Student: A tyrosine on one strand of this stony coral (Scleractinia) profilin meets a cluster of side chains from an 82-residue minibinder.

The profilin target is: MESEENWSEFVKEHLFVGTILDGVIVLTKRGDSIYSCGNLQDLTQKYYAQFLVIFTTTSEEQDSAACQKGFILQTANDDQEIKYIIYSKNFCSVYAMSRHNRSGIIVCSLPYGVLIATYSFPCTSVKAIEIVENTCEQLRR

The starting binder is: MLRVVSVSLISEFEEGDILRILFKARLEDGRTVIGEVQLRRDGDRWEVLELEAPKHFVRNFDERQLYRRIREYLRRRGIKLE

In silico complex, binder last:
């Protein structure tokens, strides 16, 4: 999945941006945007590194510290930066929720980078997790 | 089938007549499952609209025990179910 046209069709068919999820961005391991849509389409590059660095932790202490840091970003739908608190982290996936618990972020590691998806009320965290994880399982093949 | 030994709160969110609780369920083998229950206020009681736990990482846990643990948690919170 290397071209923007291929990503657009894939994301539309599997991630339901605009109906279930709010936005998606895919980054390379070097932090370049491969594809973006929805409320992440114009995400400022200064926010990209946090989504890559989160997968470089090597100890429980580092994992705990990274989870306390969370993610900080301003999407197209926000008037200011929002902090997202990480409530789940494993080898290949990180889940976070905004302070008011109205919106969330799912970050999945891929062989060639990371996929970041956003969602908000009325979409539930469980629904978003299921959609994103099933899609990323296909991408990891 | 893995039994559910405990449930703990991750976050809660209330907007209008909807209450949404994100929780972590600990299984007997030490693994955890992220789940969510959504409720709608109906007078002095609450209707369970949905209780979900994604099975992507753990597929074989006792969902009836999960529901029972969630009901106990809600009761301790003073949340009366229909």
């Amino acid at each position: 999945m290397e071209s923007e046209e291929n990503w657009s069709e894939f994301v539309k068919e599997h991630l339901f941006v605009g109906t279930i999820l709010d936005g998606v961005i895919v980054l390379t391991k070097r932090g370049d945007s491969i594809y973006s849509c929805g409320n992440l389409q114009d995400l400022t590059q200064k926010y990209y590194a946090q989504f890559l660095v989160i997968f470089t932790t090597t100890s429980e202490e580092q994992d705990s510290a990274a989870c306390q840091k969370g993610f900080i970003l301003q999407t197209a739908n926000d008037d200011q930066e929002i902090k997202y608190i990480i409530y789940s982290k494993n080898f290949c996936s990180v889940y976070a929720m905004s302070r008011h618990n109205r919106s969330g972020i799912i970050v999945c590691s891929l062989p060639y980078g990371v996929l970041i998806a956003t969602y908000s009320f009325p979409c539930t965290s469980v629904k978003a997790i299921e959609i994103v994880e099933n899609t990323c399982e296909q991408l990891r093949r | 089938m893995l039994r559910v030994v405990s449930v703990s709160l991750i976050s809660e969110f209330e907007e209008g007549d909807i209450l949404r609780i994100l929780f972590k369920a600990r299984l007997e083998d030490g693994r955890t499952v992220i789940g969510e229950v959504q409720l709608r206020r109906d007078g002095d009681r609450w209707e369970v609209l949905e209780l979900e736990a994604p099975k992507h990482f753990v597929r074989n846990f006792d969902e009836r025990q999960l529901y029972r643990r969630i009901r106990e948690y809600l009761r301790r919170r003073g949340i009366k179910l229909e």

Tutor: That is the target's Y87. The site also includes its loops at N101–R102 and F121–T124, and the helix beginning at S125. All structures and outcomes here are computed, not measured.

Student: The binder's loop residue H56 touches the target's E133 and E137 and hydrogen-bonds to N134. Would H56Y be a gain or a loss for binding?

Tutor: A predicted loss. Tyrosine lies against the target's I129 and E130 instead, and hydrogen bonds to its N101 and P122 disappear too. Histidine probably fits this polar stretch of helix better.

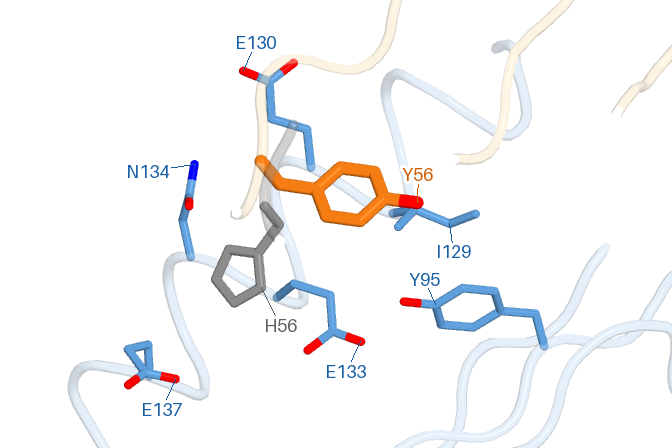
H56Y near the target's I129, E130, E133, N134 and E137, with the old side chain gray, the new one orange and target residues blue. In every panel, a dashed line is a polar contact in that particular model; only those that persist from model to model count as bonds in the text.

Student: E12, on the binder's first strand, makes a backbone hydrogen bond to the target's N101. Does E12M raise, lower or preserve binding?

Tutor: It lowers predicted binding. Methionine makes no steady contact. It has the same backbone atoms to offer, so the contacts leave the loss of that bond unexplained.

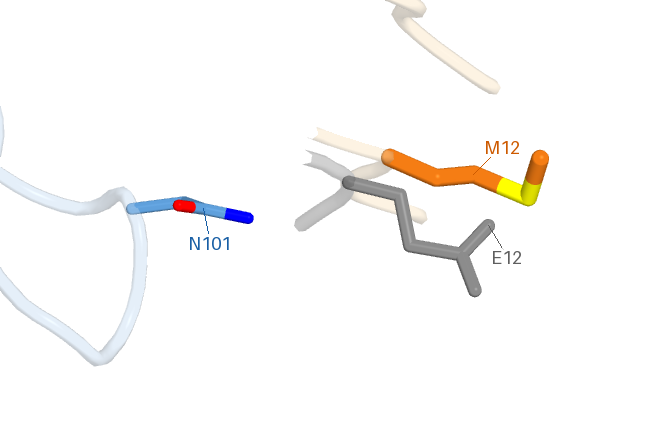
E12M beside the target's N101.

Student: On the same strand, I10 rests against the target's Y87. If we make I10V, do we lose affinity?

Tutor: Yes, predicted affinity falls. Valine still reaches Y87, but the binder's R20 leaves the target's T124. Being one carbon smaller, valine may cover the ring less well.

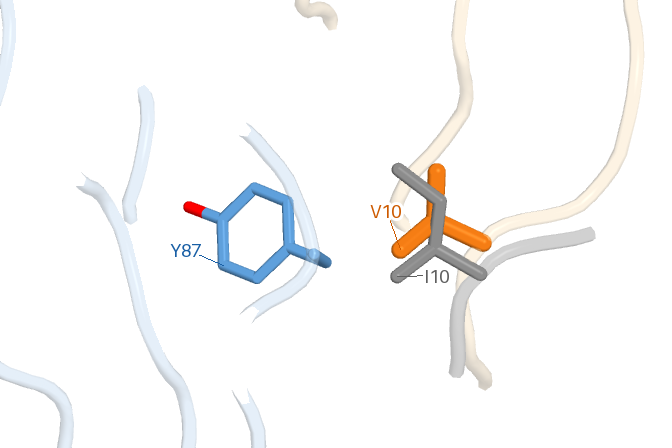
I10V beside the target's Y87.

Student: I34, on the binder's third strand, also touches Y87. Does I34Q cost us anything?

Tutor: Yes, a great deal of predicted binding is lost, and the mutant cannot be placed reliably on the target. A polar amide is probably a poor substitute for hydrocarbon against that ring.

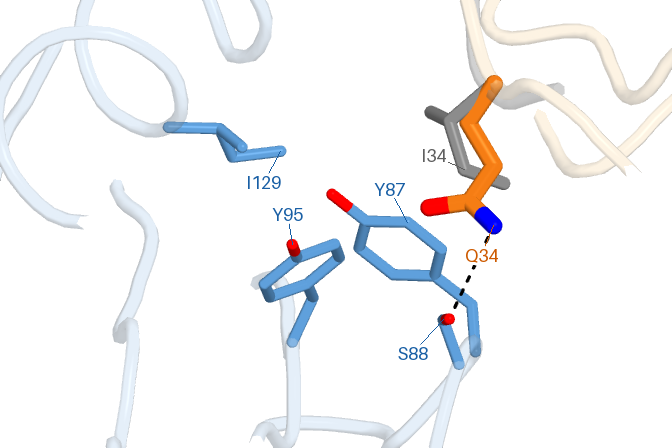
I34Q with the target's Y87, S88, Y95 and I129.

Student: Would I34Y, at that same contact, be a gain or a loss?

Tutor: A predicted loss, though a smaller one. Tyrosine keeps the target's Y87 and adds S88, while the binder's R20 loses its links to the target's P122 and T124. Accommodating the ring with its hydroxyl may shift the binder.

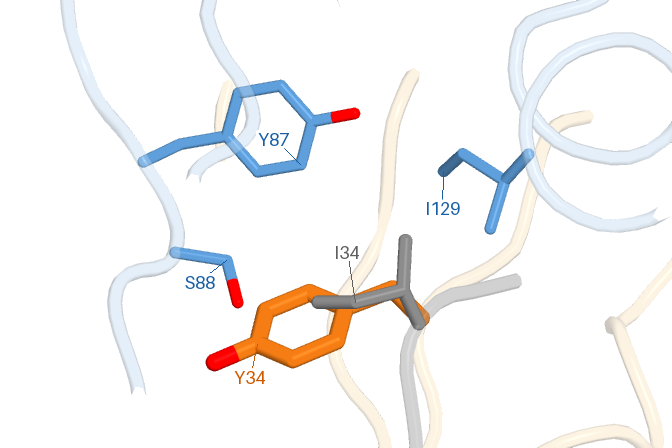
I34Y with the target's Y87, S88 and I129.

Student: The binder's loop residue F57 leans on the target's E133. Does F57L raise, lower or preserve binding?

Tutor: It raises predicted binding greatly, so this mutant becomes the template, the best design so far and the base for further swaps. Leucine keeps E133. The binder's I34 now reaches the target's I129, and its H56 trades the N134 bond for contact with the target's E130. Removing the bulky phenyl ring may let the loop settle against the helix.

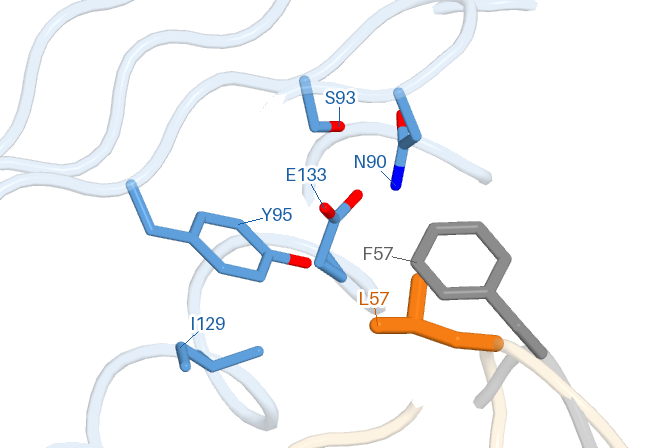
F57L with the target's N90, Y95, I129 and E133.

Student: With the template's L57 against E133, do we lose affinity by making L57E?

Tutor: Yes, predicted affinity falls steeply. Glutamate hydrogen-bonds to the target's N90, but the binder's I18 and H56 lose the target's F121 and E130, respectively. Repulsion from the acidic helix probably outweighs the new bond.

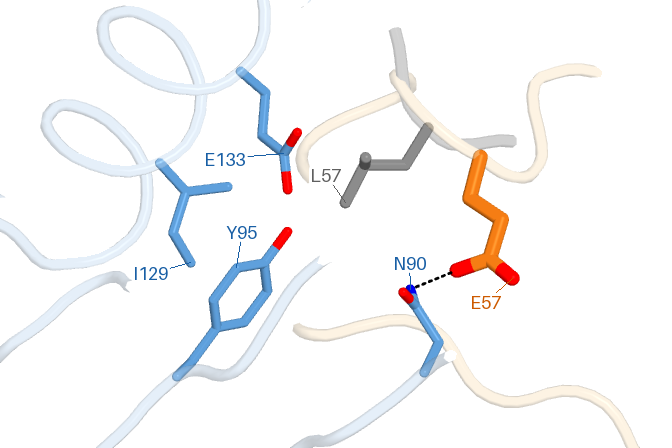
L57E with the target's N90, Y95, I129 and E133.

Student: The binder's first-strand E15 forms a salt bridge with the target's R102 and touches F121. Its third-strand E36 lies along the target's T124–V126, hydrogen-bonding to the backbone of S125 and V126. Does E15Y/E36W cost us anything?

Tutor: Yes, predicted binding drops sharply, and the binder docks differently. Y15 keeps F121 without the salt bridge, while W36 meets the target's Y87 and M97. Losing either acid could matter, and the pair cannot tell us which.

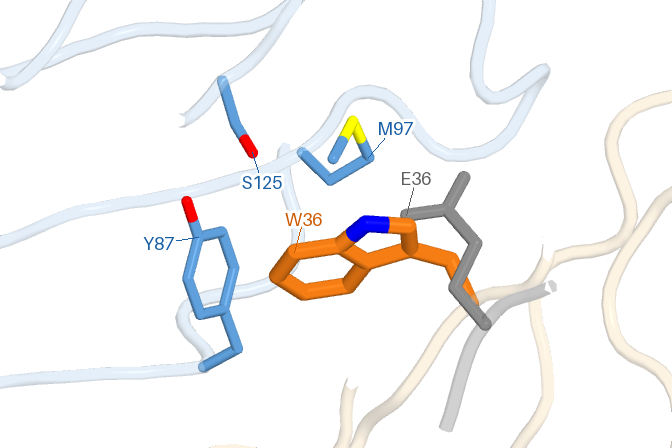
E36W with the target's Y87, M97 and S125, the earlier binder laid onto the mutant's pose.

Student: Would E36Q alone, at those backbone bonds, be a gain or a loss?

Tutor: A large predicted loss, with no dependable docking arrangement. The target's S125 and V126 begin a helix, where exposed backbone NH groups favor a negative partner. Glutamine is similar in size, so the missing charge is the likely cause.

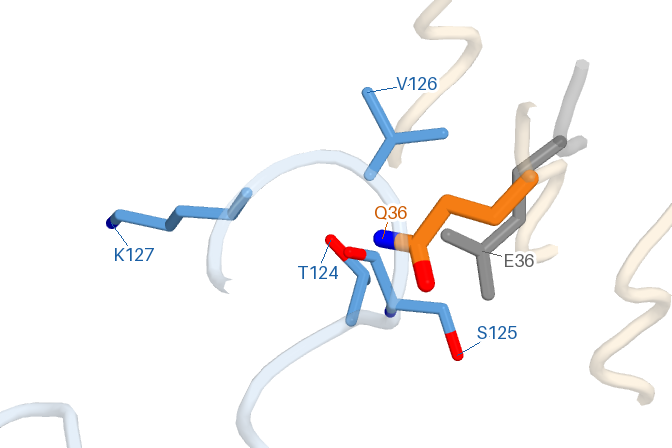
E36Q with the target's T124, S125, V126 and K127, the mutant laid onto the earlier design's pose.

Student: The binder's loop residue P54 sits against the target's V126 and I129. Does P54R raise, lower or preserve binding?

Tutor: It lowers predicted binding severely, leaving the binder's placement uncertain. A long, charged side chain probably suits this hydrophobic patch poorly, despite the acids nearby.

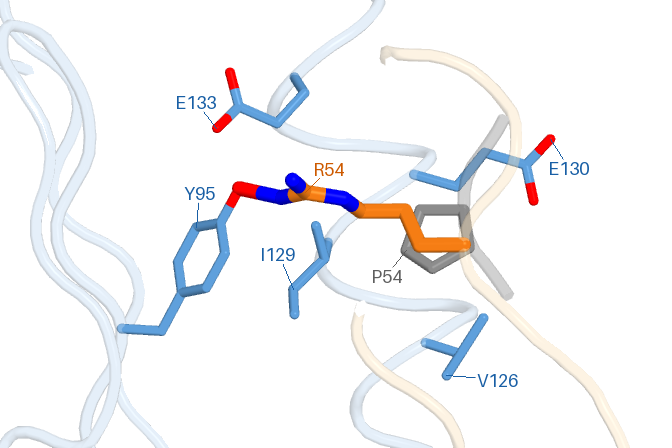
P54R with the target's V126, I129, E130 and E133.

Student: R20, on the binder's second strand, touches the target's F121, P122 and T124 and hydrogen-bonds to the backbone of P122 and C123. If we make R20Q, do we lose affinity?

Tutor: No, we gain predicted affinity, and R20Q joins F57L in the template. Glutamine keeps only F121, and some contacts elsewhere go, but the binder's Q38 takes over the P122 bond and the T124 contact. The shorter side chain may make room for its neighbor.

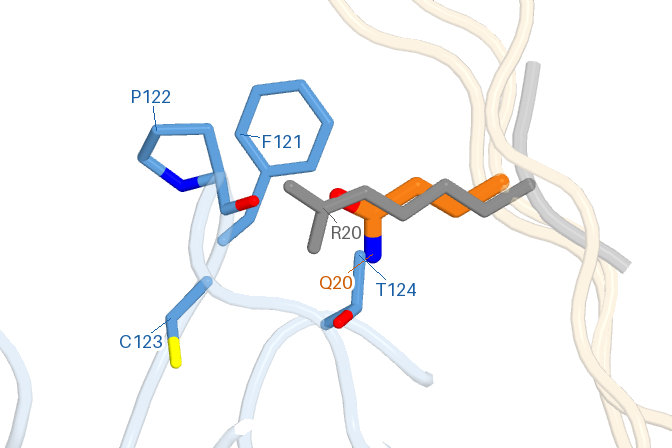
R20Q with the target's F121, P122, C123 and T124.

Student: In this template, E36 touches the target's T124 and S125 and still bonds to the start of the helix. Does E36Q cost us anything here?

Tutor: Yes, predicted binding is lost, though less than before. Glutamine keeps both backbone bonds and T124, which again suggests that the charge adds something a neutral amide cannot.

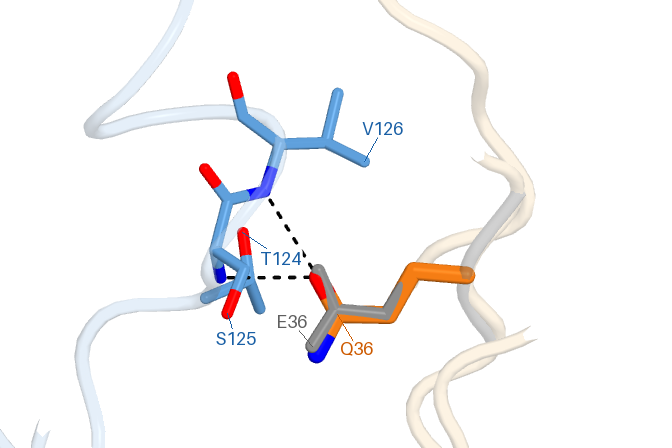
E36Q with the target's T124, S125 and V126.

Student: The binder's first-strand F13 touches the target's N101, R102 and F121, while its third-strand Q38 holds the target's P122 and T124. Would F13Y/Q38H be a gain or a loss?

Tutor: A large predicted loss. Y13 keeps only R102, H38 keeps T124 without the P122 bond, and the binder's S11 leaves N101. The hold on both target loops seems to loosen, but neither swap can be blamed alone.

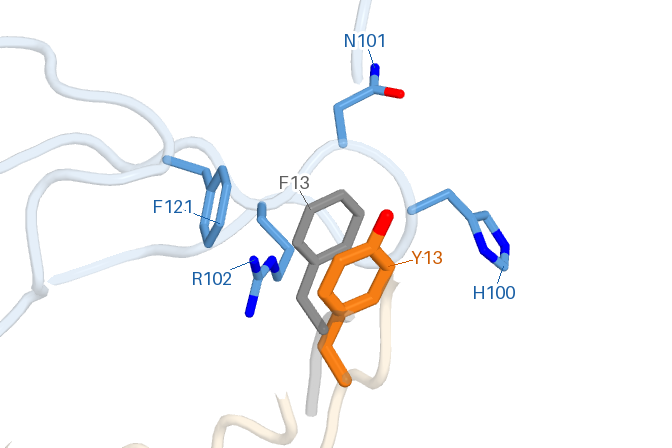
F13Y with the target's H100, N101, R102 and F121.

Student: The binder's Q20 touches the target's F121, and its loop residue R59 has no steady partner. Does Q20H/R59L raise, lower or preserve binding?

Tutor: It lowers predicted binding greatly. H20 only grazes F121, and L59 makes no lasting contact. The binder's F13 and I18 lose the target's R102 and F121, respectively. Histidine may fit this loop badly, though an indirect effect of R59L is also possible.

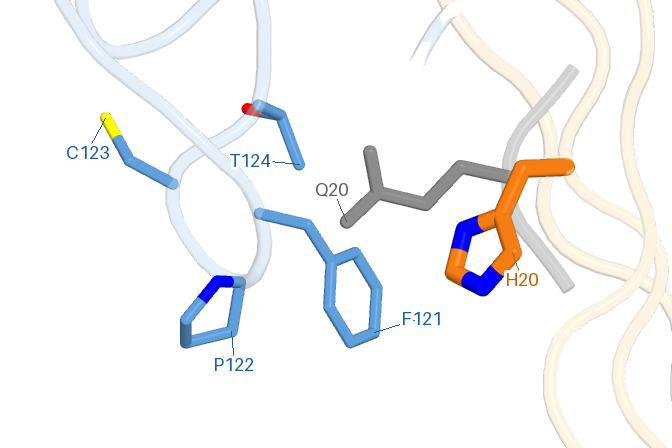
Q20H with the target's F121, P122, C123 and T124.

Student: The template's P54 still touches the target's V126 and I129, but its L57 now lacks a steady contact. If we make P54L/L57H, do we lose affinity?

Tutor: No, predicted affinity rises, and both swaps enter the template. L54 keeps proline's partners and adds the target's Y95 and E130, while H57 hydrogen-bonds to the target's Y95 and E133. Leucine plausibly fills the patch better, and histidine offers polar bonds without a negative charge. The credit belongs to the pair.

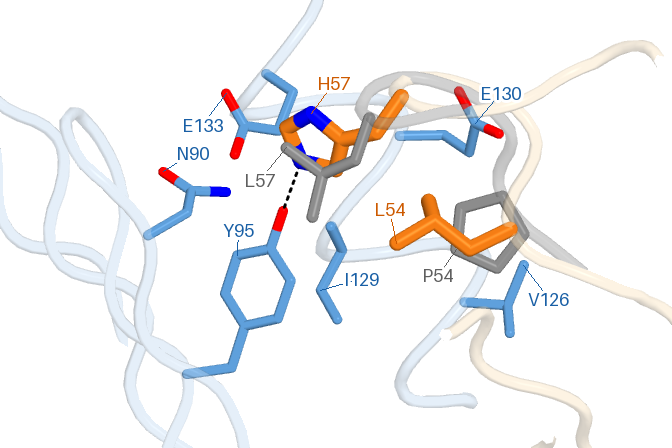
P54L/L57H with the target's Y95, V126, I129, E130 and E133.

Student: The binder's I34 rests on the target's Y87, and its fourth-strand E50 just brushes the target's T124. Does I34F/E50Q cost us anything?

Tutor: No cost; predicted binding roughly holds, and the template stays unchanged. F34 meets the target's Y87, S88 and Y95, but the binder's L54 loses Y95 and Q50 has no steady partner. Gains and losses may cancel. A ring without a hydroxyl seems tolerable at 34, at least in this combination.

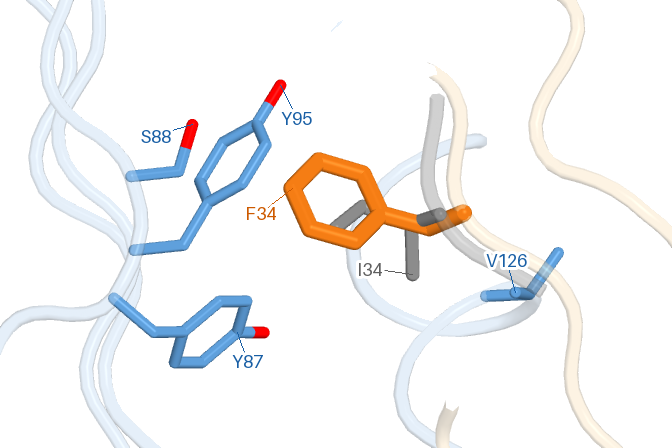
I34F with the target's Y87, S88, Y95 and V126.

Student: The binder's Q20 now touches the target's F121 and P122. Its fourth-strand E52 hydrogen-bonds to the target's T124 and touches V126. Would Q20E/E52D be a gain or a loss?

Tutor: A predicted loss. E20 gains a salt bridge with the target's R102 but leaves P122, and D52 keeps only V126. The binder's S11 and E12 lose the target's N101, and its F13 loses F121. Aspartate may be too short to reach T124, and the new bridge may disturb the first strand, but these effects cannot be separated.

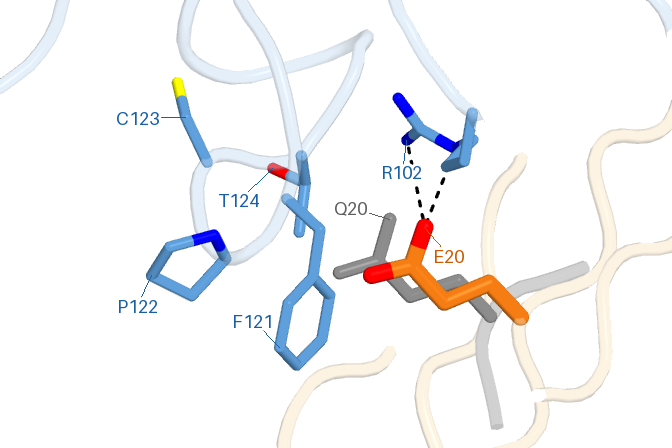
Q20E with the target's R102, F121, P122 and T124.

Student: Which design comes out best overall?

Tutor: The one carrying R20Q/P54L/F57H, with position 57 reached by way of leucine. It is predicted to bind far better than the start, and its interface is modelled with confidence.

Its sequence is: MLRVVSVSLISEFEEGDILQILFKARLEDGRTVIGEVQLRRDGDRWEVLELEALKHHVRNFDERQLYRRIREYLRRRGIKLE

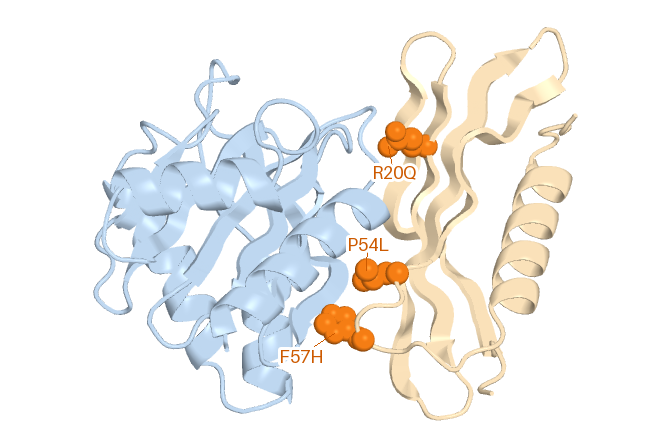
The final complex, with the target pale blue, the binder pale orange and side chains that differ from the start as orange spheres.

Student: What does this target want from a binder?

Tutor: The predictions favor hydrophobic cover for the target's Y87: isoleucine over valine at binder position 10, and a nonpolar side chain over glutamine or tyrosine at 34. They favor glutamate at binder position 36, facing the start of the target's helix, where even glutamine falls short in both backgrounds.

Along that helix, they favor histidine at binder position 56, and leucine at 54 paired with histidine at 57. Arginine at 54, tyrosine at 56, and glutamate or phenylalanine at 57 are choices to avoid.

At the target's loops, they favor glutamine over arginine at binder position 20, and keeping the binder's E12. Keeping its F13, E15, Q38 and E52 also looks sensible, though that rests on paired swaps. Throughout, they disfavor buying one new hydrogen bond or salt bridge at the price of the surrounding fit.